User: The target is the bacterial ATP-dependent Clp protease adapter protein ClpS.

Target sequence: MAAETLTLPKKKTDTRPKDDVKKQPPYHVILLNDDDHTFDYVIHMMQTLFGYPREKGYQIALEVHTKGRAIVLTTTKEHAELKRDQIHAFGPDPLLPRSKGSMSAVIEPAE

Starting minibinder: LRPSPYTAIFELMMAGEPEKAERVRKKGYPVMQRYMEKVEKGEMTDESYDEMQREMEEIVKSQ

Folding the sequences together gives this model.
């Protein structure tokens, strides 16, 4: 078998075979509450950016509303950064004329 | 966040009233469609949003 292959790993992340233990930790993407967006906005954003069904989007919106924040995804750091940036670019809530921009999200290591 | 028509429906489901939640969803769909058309036309206002929520609350009470 072979040699397959192995070898190559560069430094990137999940394809490194060295039993080394230095795995990159996963990161949470965390959506933060505000009063300038509706539950509908969150449900739509979760479907558009993450492909979540409406029921999961509602559960996320409820957690954001009641607890001030919710983890919406746990993934690699670079992917989490992309999703945070997508949330920050999603825009104002069209149902609320006072909404001036996107919701806020942060990322943090899962451990 | 501000409440939405989906809030009322999911609250009924959590309260163990899924049949009422479905009736509210069915009766509320035309209301939500009308207000989404206002959004598409740029006609939505804070007052229009409040009226949409009031219409949904009346639907909930009538079921």
């Amino acid at each position: 078998m072979a040699a397959e292959t192995l070898t190559l790993p560069k430094k990137k992340t999940d394809t490194r075979p060295k039993d080394d233990v230095k795995k990159q930790p996963p990161y949470h993407v965390i959506l933060l509450n505000d009063d300038d967006h509706t539950f509908d906005y969150v449900i739509h954003m979760m479907q558009t950016l993450f492909g979540y069904p409406r029921e999961k989007g509602y559960q996320i919106a409820l957690e954001v509303h009641t607890k001030g924040r919710a983890i919406v995804l746990t993934t690699t750091k670079e992917h989490a950064e992309l999703k945070r940036d997508q949330i920050h670019a999603f825009g104002p809530d069209p149902l609320l004329p006072r909404s001036k921009g996107s919701m806020s999200a942060v990322i943090e290591p899962a451990e | 966040l501000r409440p939405s028509p989906y809030t009322a429906i999911f609250e009924l489901m959590m309260a163990g009233e899924p049949e009422k939640a479905e009736r509210v969803r069915k009766k509320g769909y035309p209301v939500m469609q009308r207000y989404m058309e206002k959004v598409e036309k740029g006609e939505m206002t804070d007052e229009s949003y409040d009226e949409m929520q009031r219409e949904m609350e009346e639907i909930v009470k009538s079921q």

Advisor: All structures and binding outcomes here are computed predictions, with no affinity measurements behind them.

User: Sort the binder mutant with Y to L at position 6 and E to D at 37: stronger, weaker or unchanged?

Advisor: Stronger, by prediction, so it becomes the best design so far. Binder L6 keeps tyrosine's contacts with target D40 and I43, loses R54, and hydrogen-bonds to D40 through its backbone. Binder S4 gains contact with target T38 and a hydrogen bond to D40's backbone. Leucine may let this segment sit closer, though the noncontacting change at 37 could contribute.

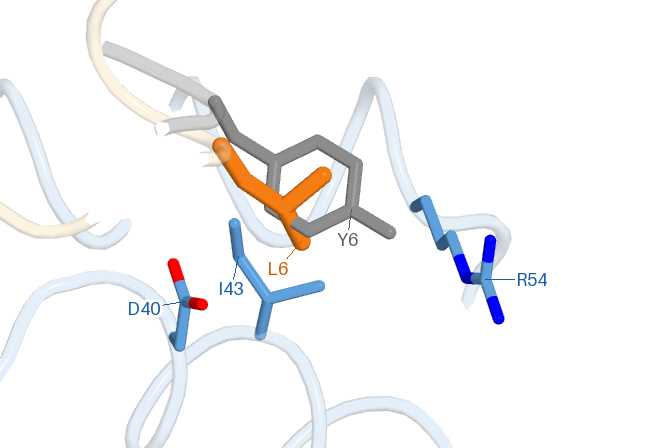
Y to L at position 6 near target D40, I43 and R54, with old side chains gray, new ones orange and target residues blue. These views use one predicted model apiece and draw its polar contacts as dashes; the discussion ignores those that don't recur across predictions.

User: Is P to Y at position 3, with S to T at 4, bad news for binding?

Advisor: Yes, predicted binding falls, and the mutant cannot be placed reliably. Binder P3 only grazes target T38 and F39, while S4 hydrogen-bonds to D40. Losing proline's rigidity or crowding the serine's site could be responsible.

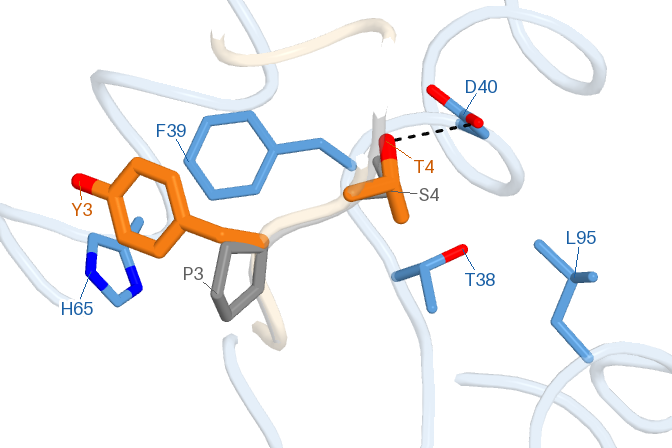
P to Y at position 3 and S to T at 4, near target T38, F39 and D40.

User: Might S to R at position 4, with M to R at 36, be expected to bind more poorly?

Advisor: Yes, much poorer binding is expected, with no dependable pose. Arginine could pair with target D40, but may be too long to replace binder S4. The other arginine puts charge near hydrophobic target L95.

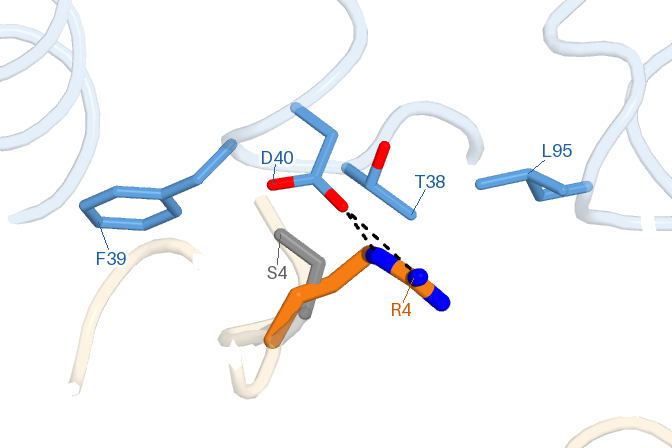
S to R at position 4, near target T38, F39 and D40.

User: Determine whether binding rises after L to F at position 1 and M to E at 14.

Advisor: No, it falls sharply in the prediction, leaving the pose uncertain. Binder L1 fills a pocket of target H37, F39, V42, A61, V64, H65 and M103, while its backbone hydrogen-bonds to N33, D34 and H65. Phenylalanine may fit poorly, but binder M14, which touches target Y58, is also replaced.

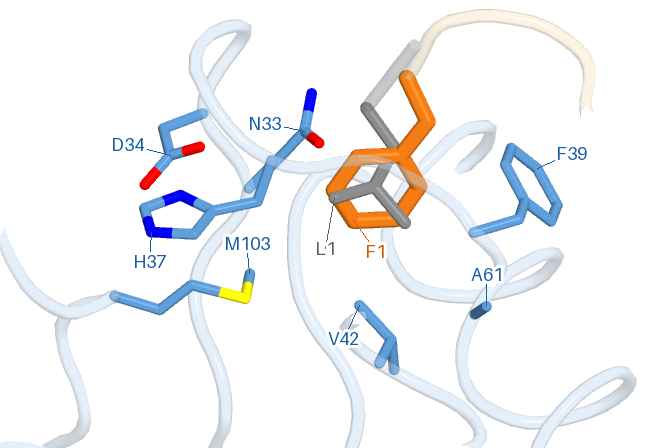
L to F at position 1, among target N33, D34, F39, V42 and M103.

User: Stronger, weaker or unchanged: L to F at position 1, R to K at 2 and E to R at 11?

Advisor: Weaker, as modelled, with no reliable placement. Lysine preserves binder R2's charge, and binder E11 only skims target Y58. Suspicion again falls on phenylalanine in the pocket, although it is not isolated.

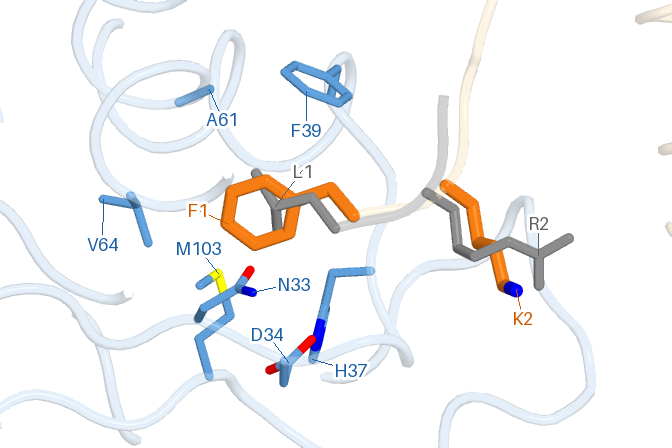
L to F at position 1 and R to K at 2, near target D34, H37 and F39.

User: Is it bad news to combine P to A at position 5, L to F at 6 and E to F at 11?

Advisor: Yes, predicted binding drops greatly, and no trustworthy pose emerges. Binder L6 rests against target D40 and I43, whereas P5 and E11 are peripheral. Tyrosine fits position 6 in the starting design, so ring size alone is an incomplete explanation.

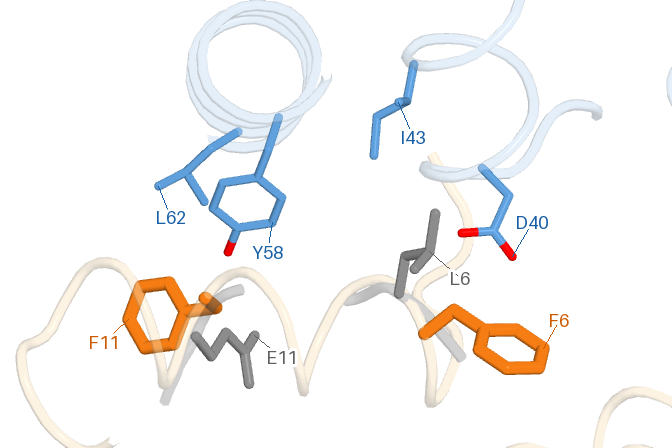
L to F at position 6 and E to F at 11, near target D40, I43 and Y58.

User: Might A to L at position 8, with E to K at 58, bind more poorly?

Advisor: No, it should bind better, and both mutations are carried forward. Neither binder position steadily touches the target before or after, and binder S4 loses contact with target T38. The contacts do not explain the gain.

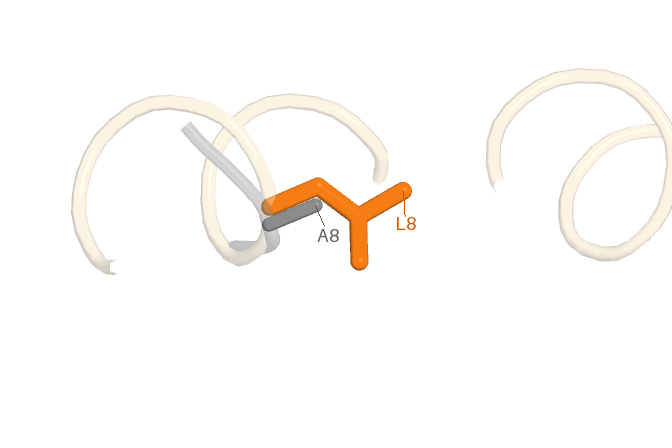
A to L at position 8, with no target residue close enough to draw.

User: Does binding rise after R to E at position 2, F to Y at 10 and Y to W at 49?

Advisor: No, computed binding falls steeply, without a credible pose. Glutamate might suit target R98 but also approaches acidic D35. Meanwhile, binder F10 gains a hydroxyl beside target I43 and Y58, and a larger ring replaces binder Y49 against target L95 and L96. Any of these could hurt.

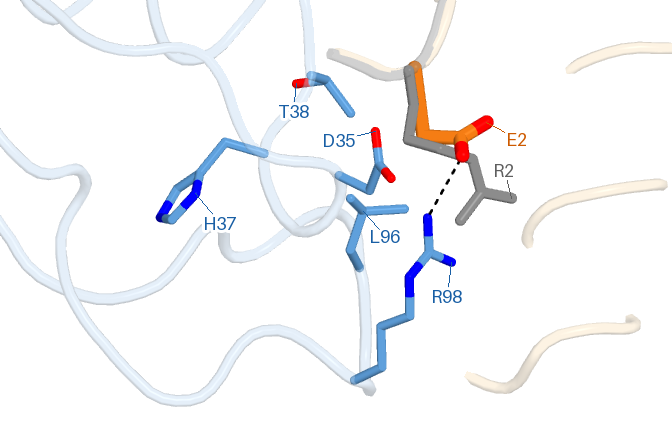
R to E at position 2, near target D35, L96 and R98.

User: Which bin takes L to Q at position 1 with R to Y at 2: stronger, weaker or unchanged?

Advisor: Much weaker, by prediction, with the binding mode unresolved. Glutamine offers a polar amide to the largely hydrophobic pocket that holds binder L1, a plausible penalty. Tyrosine's effect beside target T38 and L96 cannot be separated out.

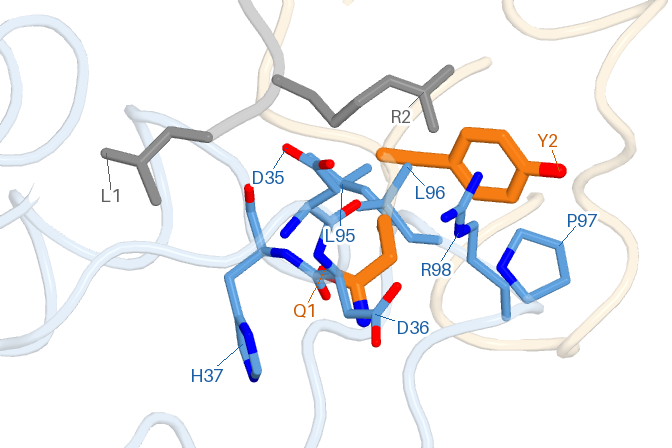
L to Q at position 1 and R to Y at 2, laid onto the earlier design's pose near target D35, H37 and L96.

User: Is F to M at position 10, with D to A at 46, bad news?

Advisor: Yes, predicted binding weakens. Binder F10 spans target I43, R54, E55 and Y58, while methionine reaches only E55 and Y58. Binder position 46 loses target R98 and merely brushes P97, and binder R25 nears the similarly charged target R54. Reduced packing and poorer charge matching may both matter.

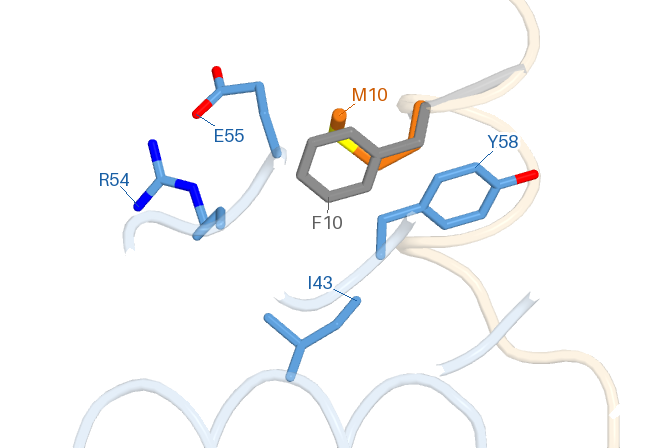
F to M at position 10, near target I43, R54, E55 and Y58.

User: Might R to I at position 2, M to Y at 32 and S to E at 62 bind more poorly?

Advisor: No, this mutant should bind far better and becomes the best design so far. Binder I2 keeps the backbone hydrogen bonds to target H37 and F39 and the contacts with T38 and L96, adding packing against D35 and H37. Arginine's positive charge disappears from beside target R98, which forms a salt bridge with binder D46. Relieved repulsion is plausible, but the credit is shared: binder Y32 now grazes target D40 and L95, while E62 makes no lasting contact.

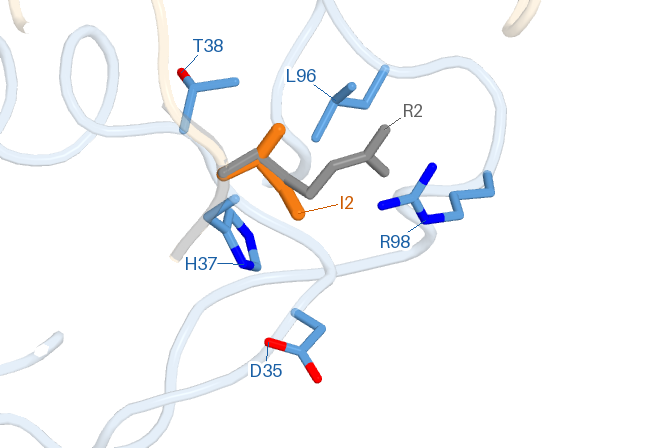
R to I at position 2, near target D35, H37, T38, L96 and R98.

User: Determine whether binding rises after Y to S at position 29 and Y to F at 49.

Advisor: Yes, it rises in the prediction, and both are kept. Binder F49 retains target T38, L95 and L96, a mostly nonpolar patch that may prefer a ring without the hydroxyl. Binder position 29 stays off the interface. Binder S4 regains target T38 and hydrogen-bonds to F39's backbone, while binder M36 loses target L95.

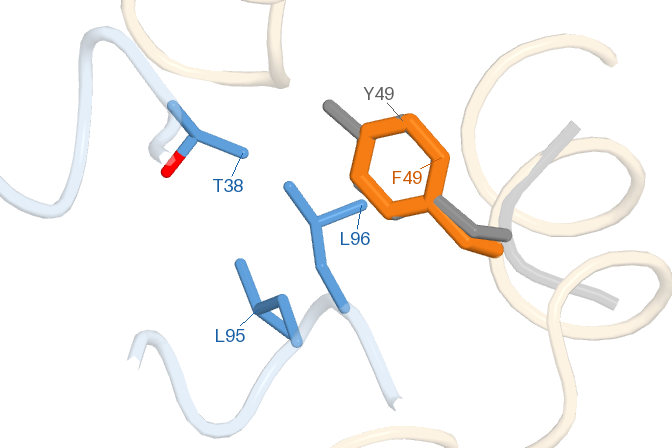
Y to F at position 49, near target T38, L95 and L96.

User: Sort L to F at position 1 with F to M at 49: stronger, weaker or unchanged?

Advisor: Far weaker, as computed, with no convincing pose. Every mutant with phenylalanine at binder position 1 fares worse, suggesting that the pocket prefers leucine's shape. Losing the ring against target L95 and L96 could also contribute.

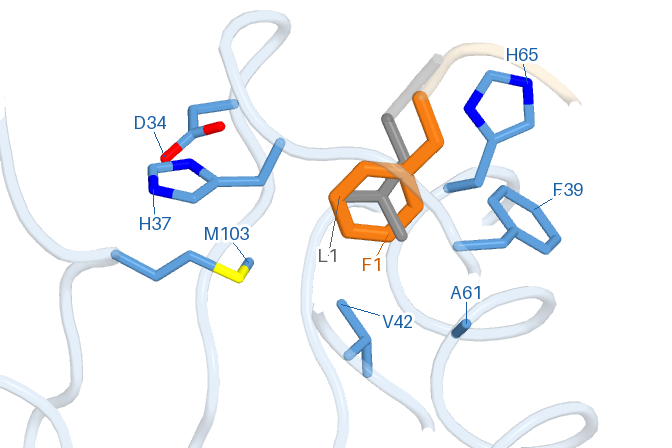
L to F at position 1, among target H37, F39, V42, A61 and H65.

User: Is I to Q at position 2, with L to A at 6 and E to K at 11, bad news?

Advisor: No, neither good nor bad in the prediction, so the best design so far stays. Binder Q2 keeps the backbone bonds, loses target D35 and hydrogen-bonds to R98. Binder A6 holds target D40 but loses I43, and K11 still only skims target Y58. Gains and losses may cancel.

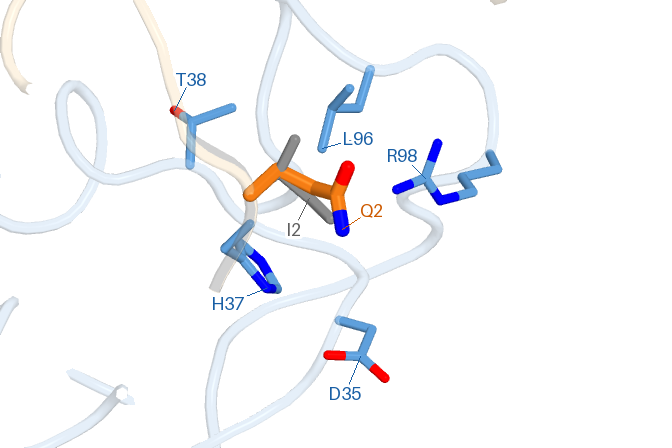
I to Q at position 2, near target D35, T38 and R98.

User: Might I to V at position 2, T to I at 45 and F to W at 49 bind more poorly?

Advisor: Yes, much poorer binding is expected. Binder V2 trades packing against target D35 for H37, W49 keeps phenylalanine's partners, and position 45 still grazes target P97. Binder S4 loses its bond to target F39 and its packing against D40, and binder M44 leaves target P97. Tryptophan's bulk may shift the interface, though that is unproven.

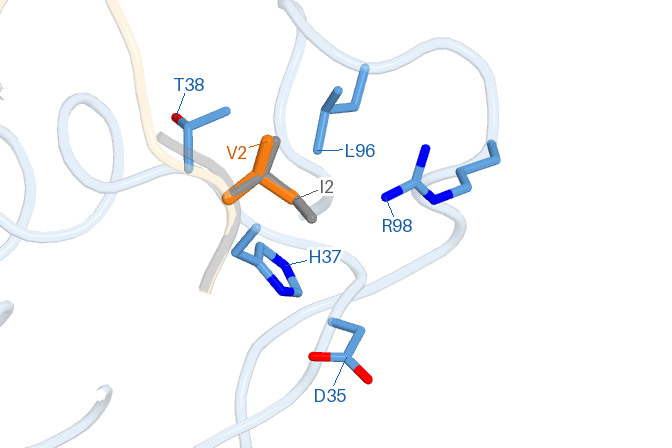
I to V at position 2, near target D35, H37, T38 and L96.

User: Does binding rise after P to N at position 5 and Y to L at 32?

Advisor: No, predicted binding falls greatly. Binder N5 gains a backbone hydrogen bond to target D40, but L32 loses tyrosine's light contacts with target D40 and L95, and binder S4 loses its bond to target F39. Proline may help shape the start of the helix, since these small contact changes hardly explain the drop.

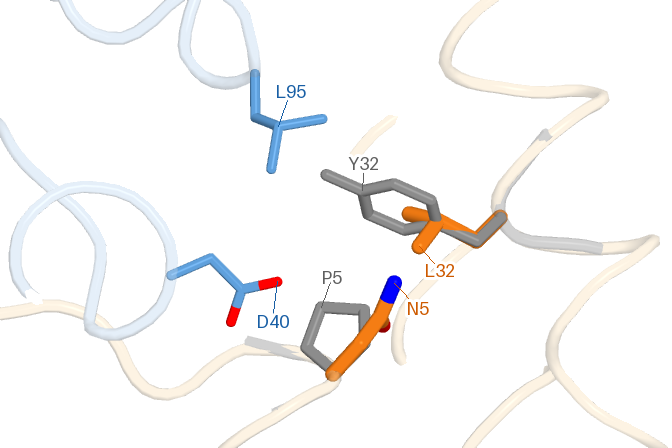
P to N at position 5 and Y to L at 32, near target D40 and L95.

User: Stronger, weaker or unchanged: I to L at position 2 with T to N at 45?

Advisor: About unchanged, by prediction, so neither is kept. Binder L2 reproduces isoleucine's contacts, as suits a similar hydrophobic side chain. Binder N45 still brushes target P97, although binder M44 loses it.

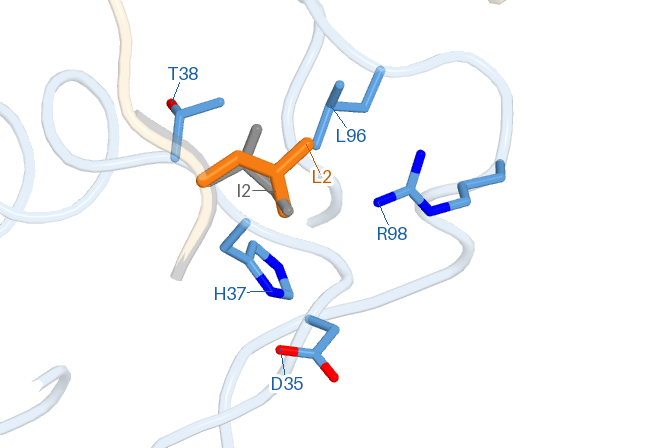
I to L at position 2, near target D35, T38 and L96.

User: Is I to Q at position 2, with F to D at 49, bad news?

Advisor: Yes, predicted binding falls sharply, and the placement is uncertain. Glutamine is tolerated at binder position 2 in an earlier mutant, making aspartate the likelier cause. It puts a charge where a ring covers target L95 and L96.

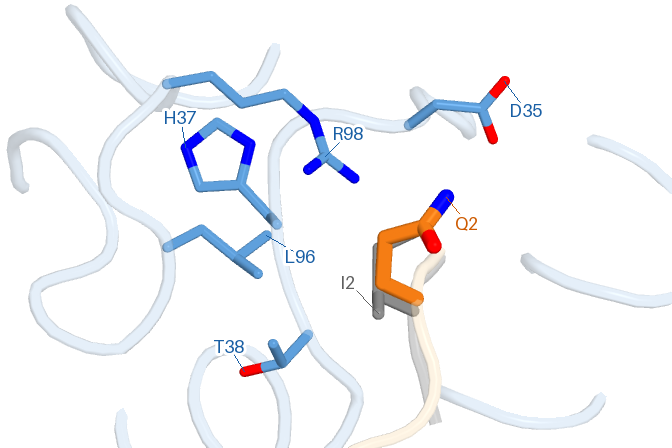
I to Q at position 2, near target H37, T38, L96 and R98.

User: Might S to K at position 4, with M to W at 52, bind more poorly?

Advisor: Yes, much poorer binding is expected, without a reliable pose. Lysine removes binder S4's compact hydroxyl beside target F39 and D40, while tryptophan may crowd target L95, which binder M52 touches.

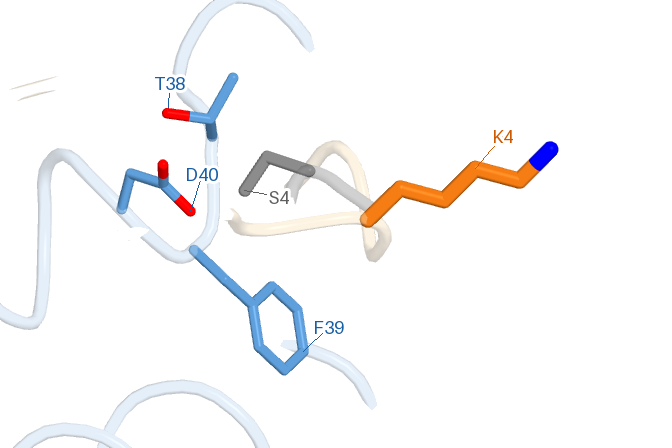
S to K at position 4, near target T38, F39 and D40.

User: Which design is best overall, and what does this target want?

Advisor: The best is the mutant that adds S29 and F49 to the earlier retained mutations. It is predicted to bind far better than the start, with a confidently modelled interface.

Final sequence: LIPSPLTLIFELMMAGEPEKAERVRKKGSPVYQRYMDKVEKGEMTDESFDEMQREMEKIVKEQ

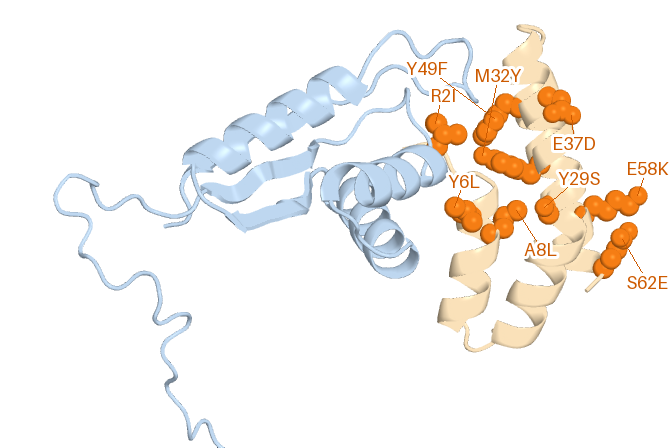
The final complex, with the target pale blue, the binder pale orange and side chains that differ from the start as orange spheres.

The predictions favor binder L1 in the target's hydrophobic pocket, with its backbone bonded to N33, D34 and H65. Binder position 2 bonds through its backbone to target H37 and F39 and suits an uncharged isoleucine, leucine or possibly glutamine. They favor small, polar binder S4 beside target D40, followed by P5 and L6, with F10 covering target I43 and Y58. Binder F49 and M52 supply hydrophobic cover for the target's L95 region, while acidic binder D46 can complement target R98.

Although every mutant combines several changes, the predictions argue against phenylalanine or glutamine at binder position 1, larger side chains at 4, replacing P5 or F10, and tryptophan, methionine or aspartate at 49.